Engineer: The target is the regulatory protein RecX from Acholeplasmataceae: MIVKEVRKLKTNYQVEFQNGYKLTIDEDTLVQYRLRPGIEVESVEVLQKAMEKHKLLNKAIKFASYGKSENQVIKYLNEQGMHNTYDAIMTLKKMRIIDDYKMIRGLQNKGYSYLQLEEKLKFYQFEQKDIDYALENYNERIPLYKQFKLALKKYEKETDYKKKQQKIYRYLMSKGFNEDSVMSVMNIS

The starting design is a 64-residue minibinder: MRRLDYDEMWRVLDEVDRKSKEISDDEEYARYLRELIKKYSNLRRLLYYGGSPRTLEILEKYGQ

Predicted structure:
């Protein structure tokens, strides 16, 4: 089928073919197939399938706008009726809408204890191998030192050494840090 | 930064296609694309859907 004319509608386009058939096309499909006068398209079905994919992709973009893992998006697309998600996921990765590596690095830098980081990684449904790799060499001592400095400021008005140390200890333990590490950073033996 | 309208869209996409053939050096082409994308709010999306295979490879390789 050969494109005869393209008219801009409010949000979409009307494409008229030389045989008189008219079809409403979204901008993404218009650009993908370069729908201009004189362009030949294999069939209307090809365009309709592309529009269905673009509709689902736009829904996935909105879903992932608050930070979602690849597996969360796959589950979402399956629930929307797309069972072969490979092409959609590759597109979202190329558009930088999803990026598990960046997301895991961000979580590693949030100042979590090892236990809290593990909980967050599982909440986001990352693959177990990626969770294990992210945790394998995670040094909670760095965020522990930061939290210790914050606790010193938080309890700076407490003049009783024993009470201050107890408050700091409870604060750090409440964050899920390993007890031996907390004792070490506080110089308690 | 402003949105490309329908007529401007085709002029810019045609120019990108010509530049893809003219600029053989990948880094120089990536620099061209980066500067052009800064000008138009919707151009990056249009290139992902309607760009040549080379354009998509360059956008991916150079983090556009």
């Amino acid at each position: 089928m050969i494109v005869k004319e393209v008219r801009k509608l409010k949000t979409n386009y009307q494409v008229e073919f030389q045989n008189g058939y008219k079809l409403t096309i979204d901008e993404d499909t218009l650009v993908q197939y370069r729908l201009r006068p004189g362009i030949e398209v294999e069939s209307v079905e090809v365009l309709q399938k592309a529009m269905e994919k673009h509709k689902l992709l736009n829904k996935a973009i909105k879903f992932a706008s608050y930070g979602k893992s690849e597996n969360q998006v796959i589950k979402y697309l399956n629930e929307q009726g797309m069972h072969n998600t490979y092409d959609a996921i590759m597109t979202l990765k190329k558009m930088r809408i999803i990026d598990d590596y960046k997301m895991i690095r961000g979580l590693q830098n949030k100042g979590y204890s090892y236990l809290q980081l593990e909980e967050k990684l599982k909440f986001y449904q990352f693959e177990q191998k990626d969770i294990d790799y992210a945790l394998e060499n995670y040094n909670e001592r760095i965020p522990l030192y930061k939290q210790f400095k914050l606790a010193l400021k938080k309890y700076e008005k407490e003049t009783d050494y024993k009470k201050k140390q107890q408050k700091i200890y409870r604060y750090l333990m409440s964050k899920g840090f390993n007890e031996d590490s907390v004792m070490s950073v506080m110089n308690i033996s | 930064m402003r949105r490309l309208d329908y007529d401007e869209m085709w002029r810019v996409l045609d120019e990108v296609d010509r530049k893809s053939k003219e600029i053989s050096d990948d880094e120089e082409y990536a620099r061209y694309l980066r500067e052009l994308i800064k000008k138009y709010s919707n151009l990056r999306r249009l290139l992902y859907y309607g760009g040549s295979p080379r354009t998509l490879e360059i956008l991916e390789k150079y983090g556009q």

How does it sit?

Analyst: Every structure and outcome here comes from prediction, with no binding measurements behind it. On binder helix 1, Y6, M9, W10 and L13 cover the patch around target L30 and V31, while D14 and D17 pair with target R36 and R34. On helix 3, R45 pairs with target D28, L46 lies against target E27 and V31, Y48 against target K94 and M95, and Y49 against target D28 and H54.

Engineer: Is W10D/R45H/G63W something I'd regret ordering?

Analyst: Probably; predicted binding gets far worse. Binder W10 rests on target L30, R34 and R36, whereas aspartate only grazes R36. H45 trades the salt bridge to target D28 for a hydrogen bond and loses target N58. Loop position 63 stays peripheral. Lost packing and lost charge pairing may both contribute.

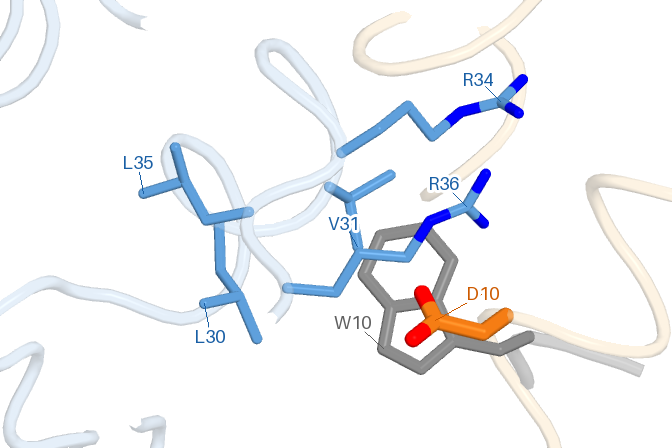
Binder W10D, old side chain gray and new orange, with target residues including L30, R34 and R36 in blue. Here and below, any dashes link polar atoms that lie close in one sampled model; a bond that most other predictions lack is treated as absent in the text.

Engineer: Does D17E/L46Y weaken binding?

Analyst: No, predicted binding looks unaffected. Binder E17 loses the salt bridge to target R34, while Y46 keeps the packing on target E27 and V31 and adds a hydrogen bond to E27. The two effects may cancel.

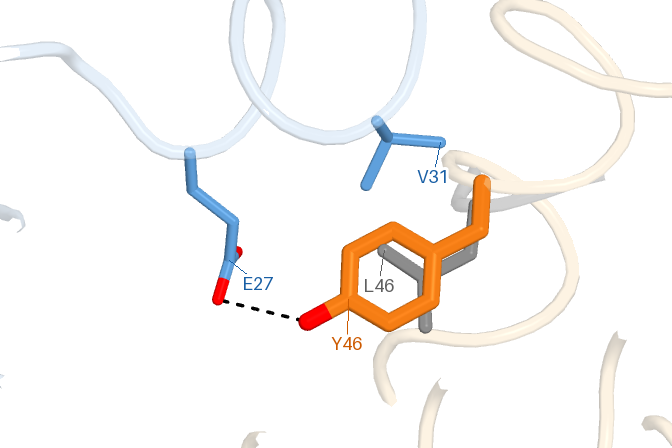
Binder L46Y beside target E27 and V31.

Engineer: What outcome is expected for M9F/W10E/Y49K against the incumbent?

Analyst: Likely severely impaired. The original residues cover target V31, L30 and H54, among others. The variant cannot be placed reliably, so its contacts are unknown. Replacing two interface aromatics with charged side chains is a plausible cause.

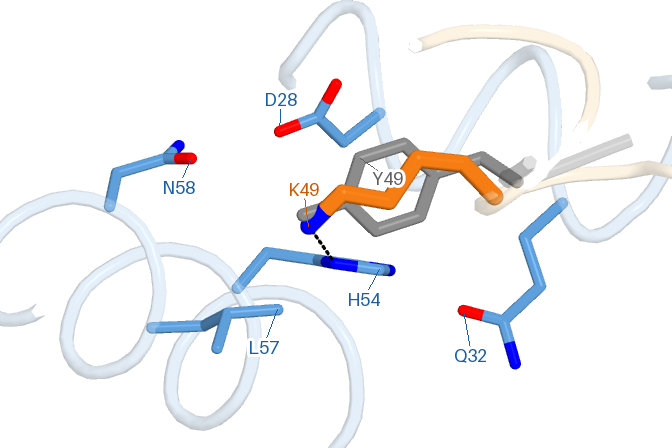
Binder Y49K with target D28, H54 and L57.

Engineer: What's the binding verdict on L46M?

Analyst: Favorable: stronger predicted binding, making this the incumbent. Methionine meets target E27 and V31 just as leucine does, while binder M9 shifts from target V31 to L30. The flexible, unbranched chain may fit this surface better.

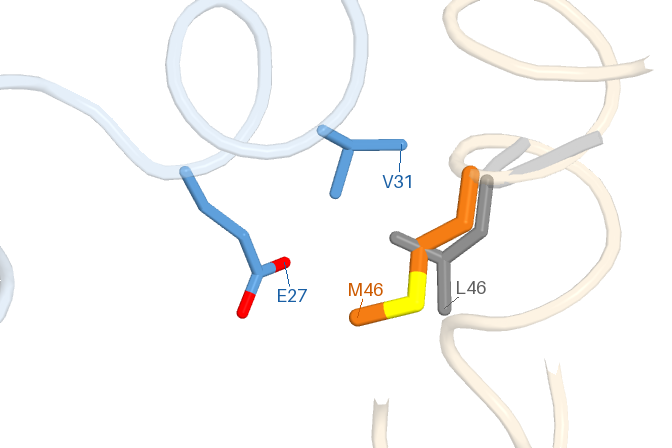
Binder L46M beside target E27 and V31.

Engineer: I'm considering ordering W10L. Does it bind better or worse than the incumbent?

Analyst: Neither, it's predicted to be about the same. Leucine gives up target L30 but still lies against R34 and R36, and binder D14 gains a salt bridge to target R34. A smaller hydrophobic residue seems adequate here, though W10 stays.

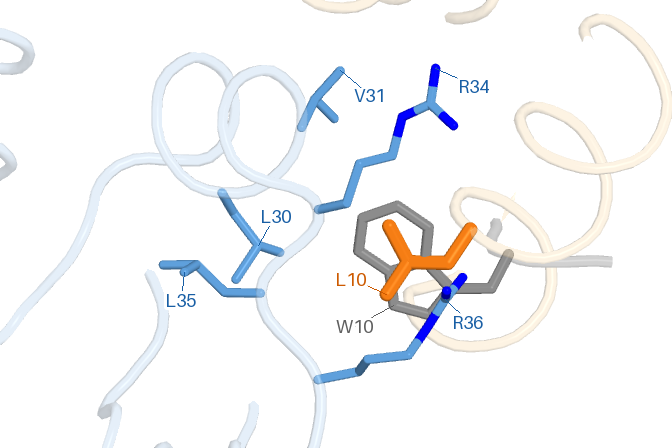
Binder W10L near target L30, R34 and R36.

Engineer: Would I regret ordering W10Y?

Analyst: Probably; modelled binding gets worse. Tyrosine retains target R34 and R36, but replaces tryptophan's packing on target L30 with hydrogen bonds to the L30 and L35 backbone. Since leucine also loses that packing without harm, the cost may lie in burying a polar hydroxyl.

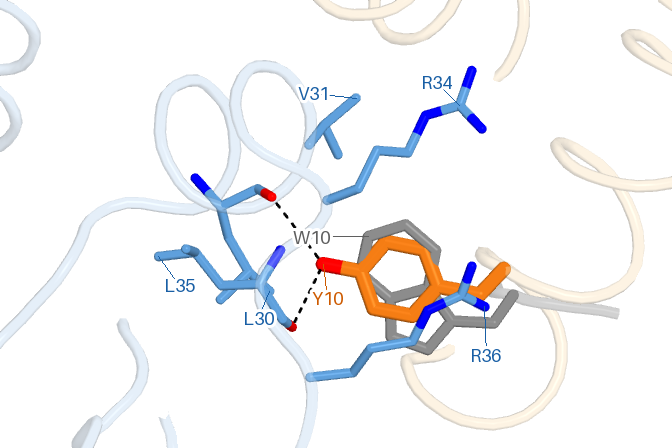
Binder W10Y near target L30, R34, L35 and R36.

Engineer: Does M46W/K61Y/G63D weaken binding?

Analyst: Yes, sharply, in the prediction. Binder W46 keeps target E27 and V31 and hydrogen-bonds to E27, but binder M9 and W10 both lose target L30. Position 61 makes no lasting contact either way, and the D63 backbone bonds to target R96. The bulky indole may displace helix 1, though this trial cannot isolate it.

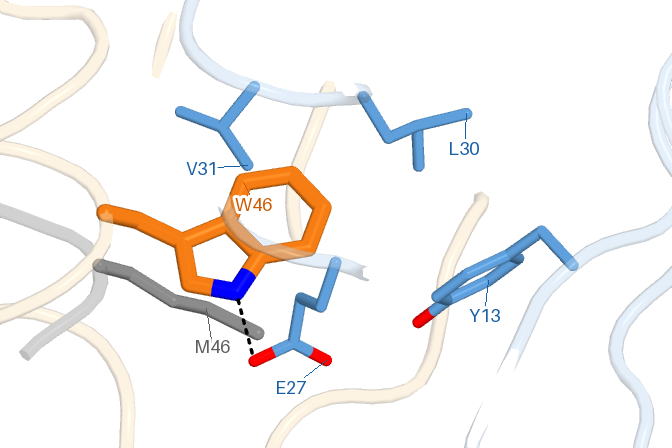
Binder M46W with target Y13, E27, L30 and V31.

Engineer: Give me the expected outcome of R45N/Y49F.

Analyst: Likely comparable to the incumbent. Binder N45 loses the salt bridge to target D28 and the hydrogen bond to N58. F49 keeps target D28, H54 and L57 and adds M95, while binder N42 bonds to target E27. These gains may offset the losses.

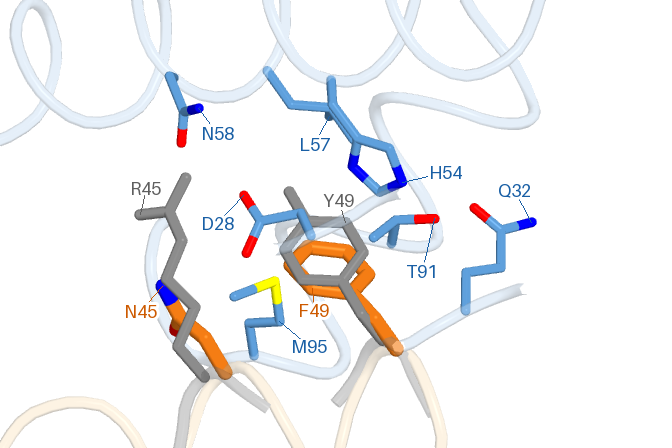
Binder R45N/Y49F among target D28, H54, L57, N58 and M95.

Engineer: What's the verdict on D5E/Y48F/Y49F?

Analyst: Favorable: computed binding is stronger, and all three mutations carry forward. Both rings keep their packing, although F48 loses the hydrogen bond to the target K94 backbone. Binder E5, in a loop, newly brushes target K8, and binder N42 bonds to target E27. Less polar rings may suit the surface around target L57 and M95, but no single mutation can take the credit.

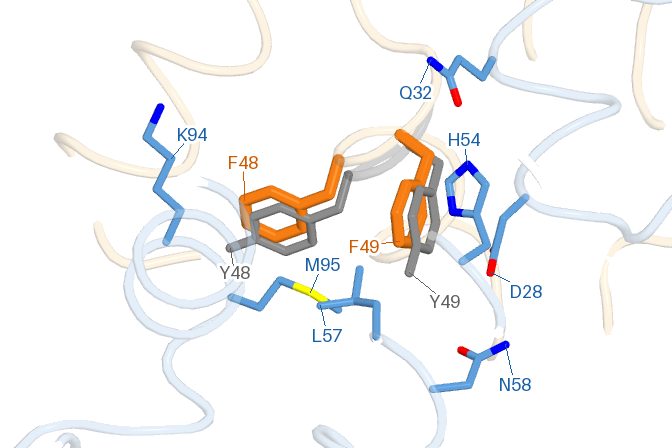
Binder Y48F/Y49F with target D28, H54, L57, K94 and M95.

Engineer: Does G50E/E60R bind better or worse than the incumbent?

Analyst: Worse; predicted binding drops. In helix 3, E50 replaces glycine's backbone hydrogen bond to target R34 with a salt bridge and presses against target V31. In helix 4, R60 loses the packing on target K94. Crowding at 50, or repulsion between R60 and target K94 and R96, could outweigh the new charge pair.

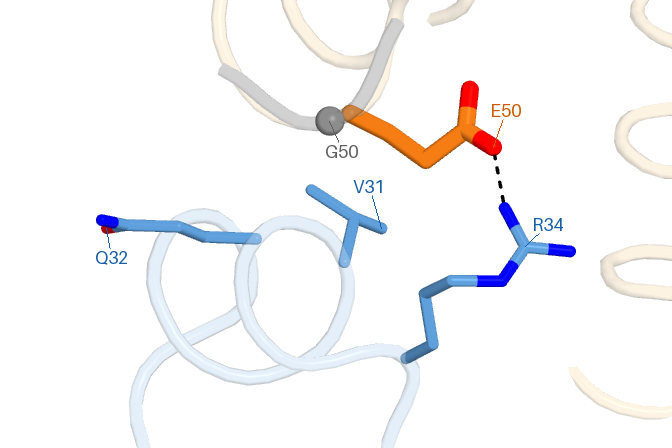
Binder G50E beside target V31, Q32 and R34.

Engineer: Is F49N/G63S an order I'd regret?

Analyst: Not really; expected binding is unchanged. Binder N49 gives up target H54 and L57 but stays against D28 and hydrogen-bonds to it, which may compensate. S63 loses glycine's backbone bond to target R96.

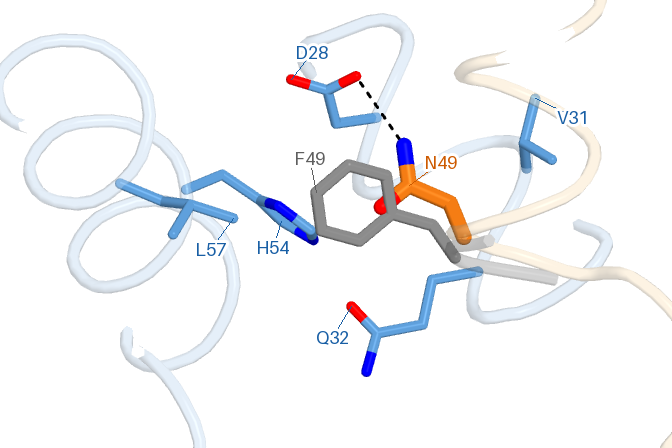
Binder F49N near target D28, H54 and L57.

Engineer: Does M9L/F48W weaken binding?

Analyst: No, it looks unaffected in the model. Binder L9 only skims target Y13 and L30, where methionine sits snugly, and W48 covers target K94 and M95 as phenylalanine does. That site seems to have room for a larger ring.

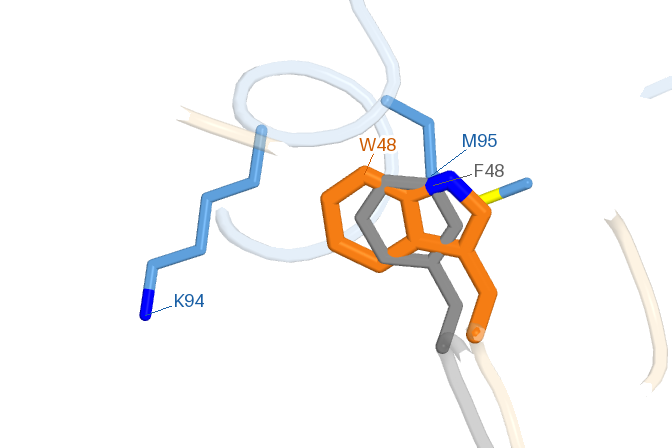
Binder F48W beside target K94 and M95.

Engineer: What should I expect from M46I/L56V/Y62F?

Analyst: Binding is predicted to be comparable to the incumbent's. Binder I46 preserves the packing on target E27 and V31, and helix 4 positions 56 and 62 have no persistent target contact before or after. These conservative swaps appear tolerated together.

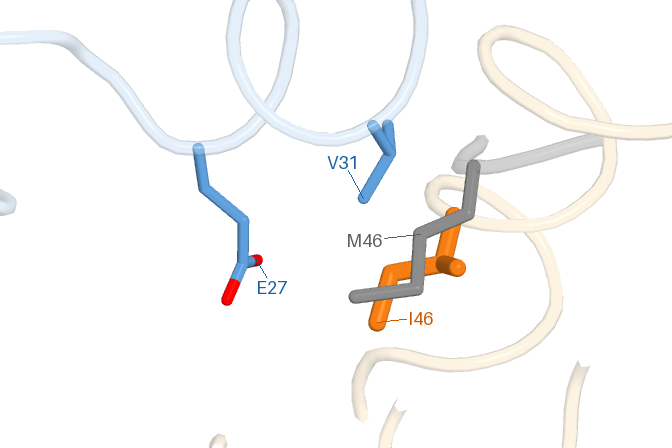
Binder M46I beside target E27 and V31.

Engineer: And the verdict on D17E/R45K/G50Y?

Analyst: Unfavorable: much weaker predicted binding. Binder E17 loses its salt bridge to target R34, while K45 keeps arginine's links to target D28 and N58. Y50 leans on target V31 and Q32 and loses the backbone bond to R34. Both trials that replace G50 fare worse, suggesting little room there, though neither isolates it.

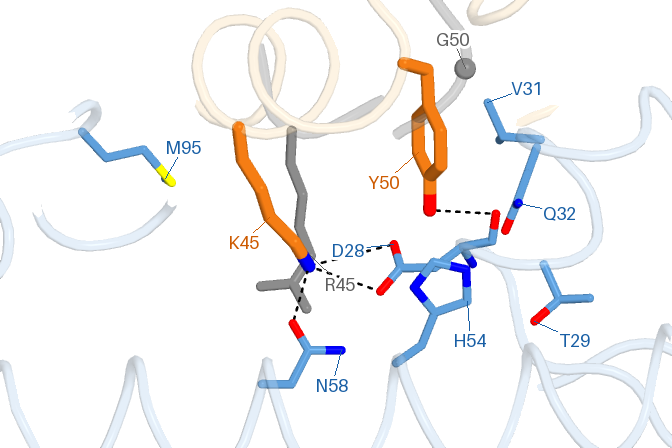
Binder R45K/G50Y with target D28, V31, Q32 and N58.

Engineer: If I order E60A, does it bind better or worse?

Analyst: Neither, it's computed to be about the same, so it is not kept. Like glutamate, alanine touches target K94 and bonds through its backbone to target R96. The carboxylate seems dispensable.

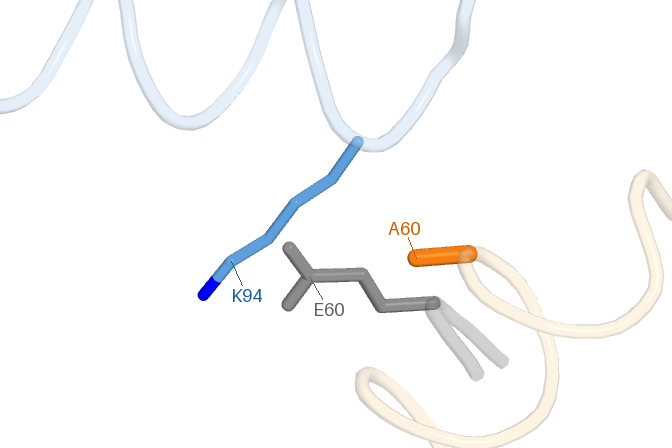
Binder E60A beside target K94.

Engineer: Would I regret ordering L56V/E60A?

Analyst: No, it improves predicted binding and becomes the incumbent. Binder A60 keeps the same contacts, V56 now grazes target K94, and binder D14 gains a salt bridge to target R34. E60A alone is neutral, so L56V matters in this pairing, although its earlier combination shows no gain. The contacts explain little; helix 4 may settle differently.

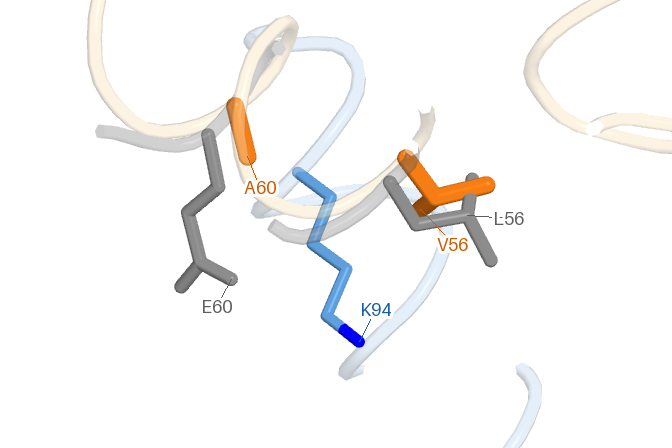
Binder L56V/E60A beside target K94.

Engineer: Does L13I/K61Q weaken binding?

Analyst: No, modelled binding holds steady. Before and after, binder position 13 has only glancing contact with target V31 and R34, as does position 61 with target R96. Binder D14 loses its bridge to target R34 at no evident cost.

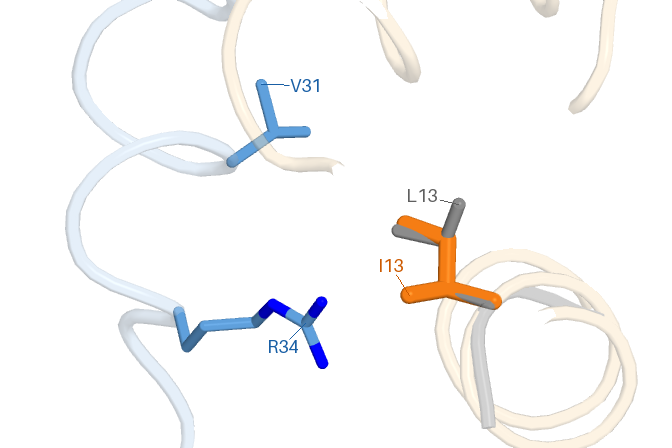
Binder L13I near target V31 and R34.

Engineer: Which design comes out best overall?

Analyst: The one carrying D5E/L46M/Y48F/Y49F/L56V/E60A, predicted to bind far better than the start, with a confidently modelled interface: MRRLEYDEMWRVLDEVDRKSKEISDDEEYARYLRELIKKYSNLRRMLFFGGSPRTVEILAKYGQ

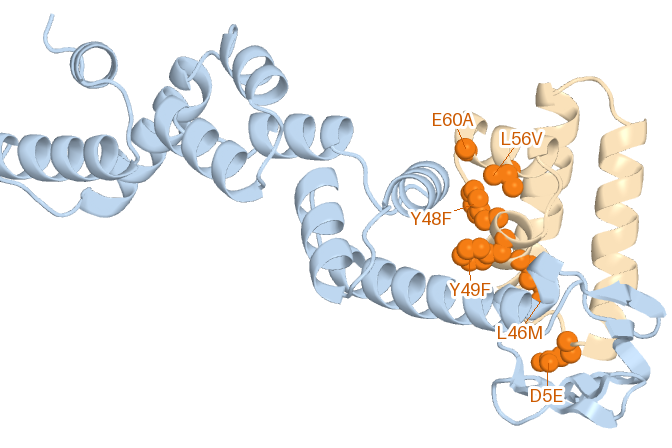
The final complex, target pale blue and binder pale orange, with side chains that differ from the start as orange spheres.

Engineer: So what does this target want from a binder?

Analyst: The predictions favor hydrophobic packing bordered by complementary charges. On binder helix 1, Y6 and M9 cover target L30, and tryptophan or leucine at 10 lies against target R34 and R36. On helix 3, methionine at 46 suits target E27 and V31, and phenylalanines at 48 and 49 cover target K94, M95, H54 and L57, though 49 also tolerates asparagine in one combination. On helix 4, the smaller V56 and A60 are favored together beside target K94.

Around that core, binder R3 and R45 pair with target E27 and D28, and binder D14, D17 and E57 with target R36, R34 and K94. The bridges from binder 17 and 45 each appear expendable when other contacts are gained.

The predictions disfavor tyrosine at binder position 10. On the weaker evidence of combined mutations, they also argue against acids at 10, tryptophan at 46, arginine at 60 and replacing G50 with a large residue. Extra hydrogen bonds and salt bridges appear in several losing variants, so fit seems to matter more than added polar contacts.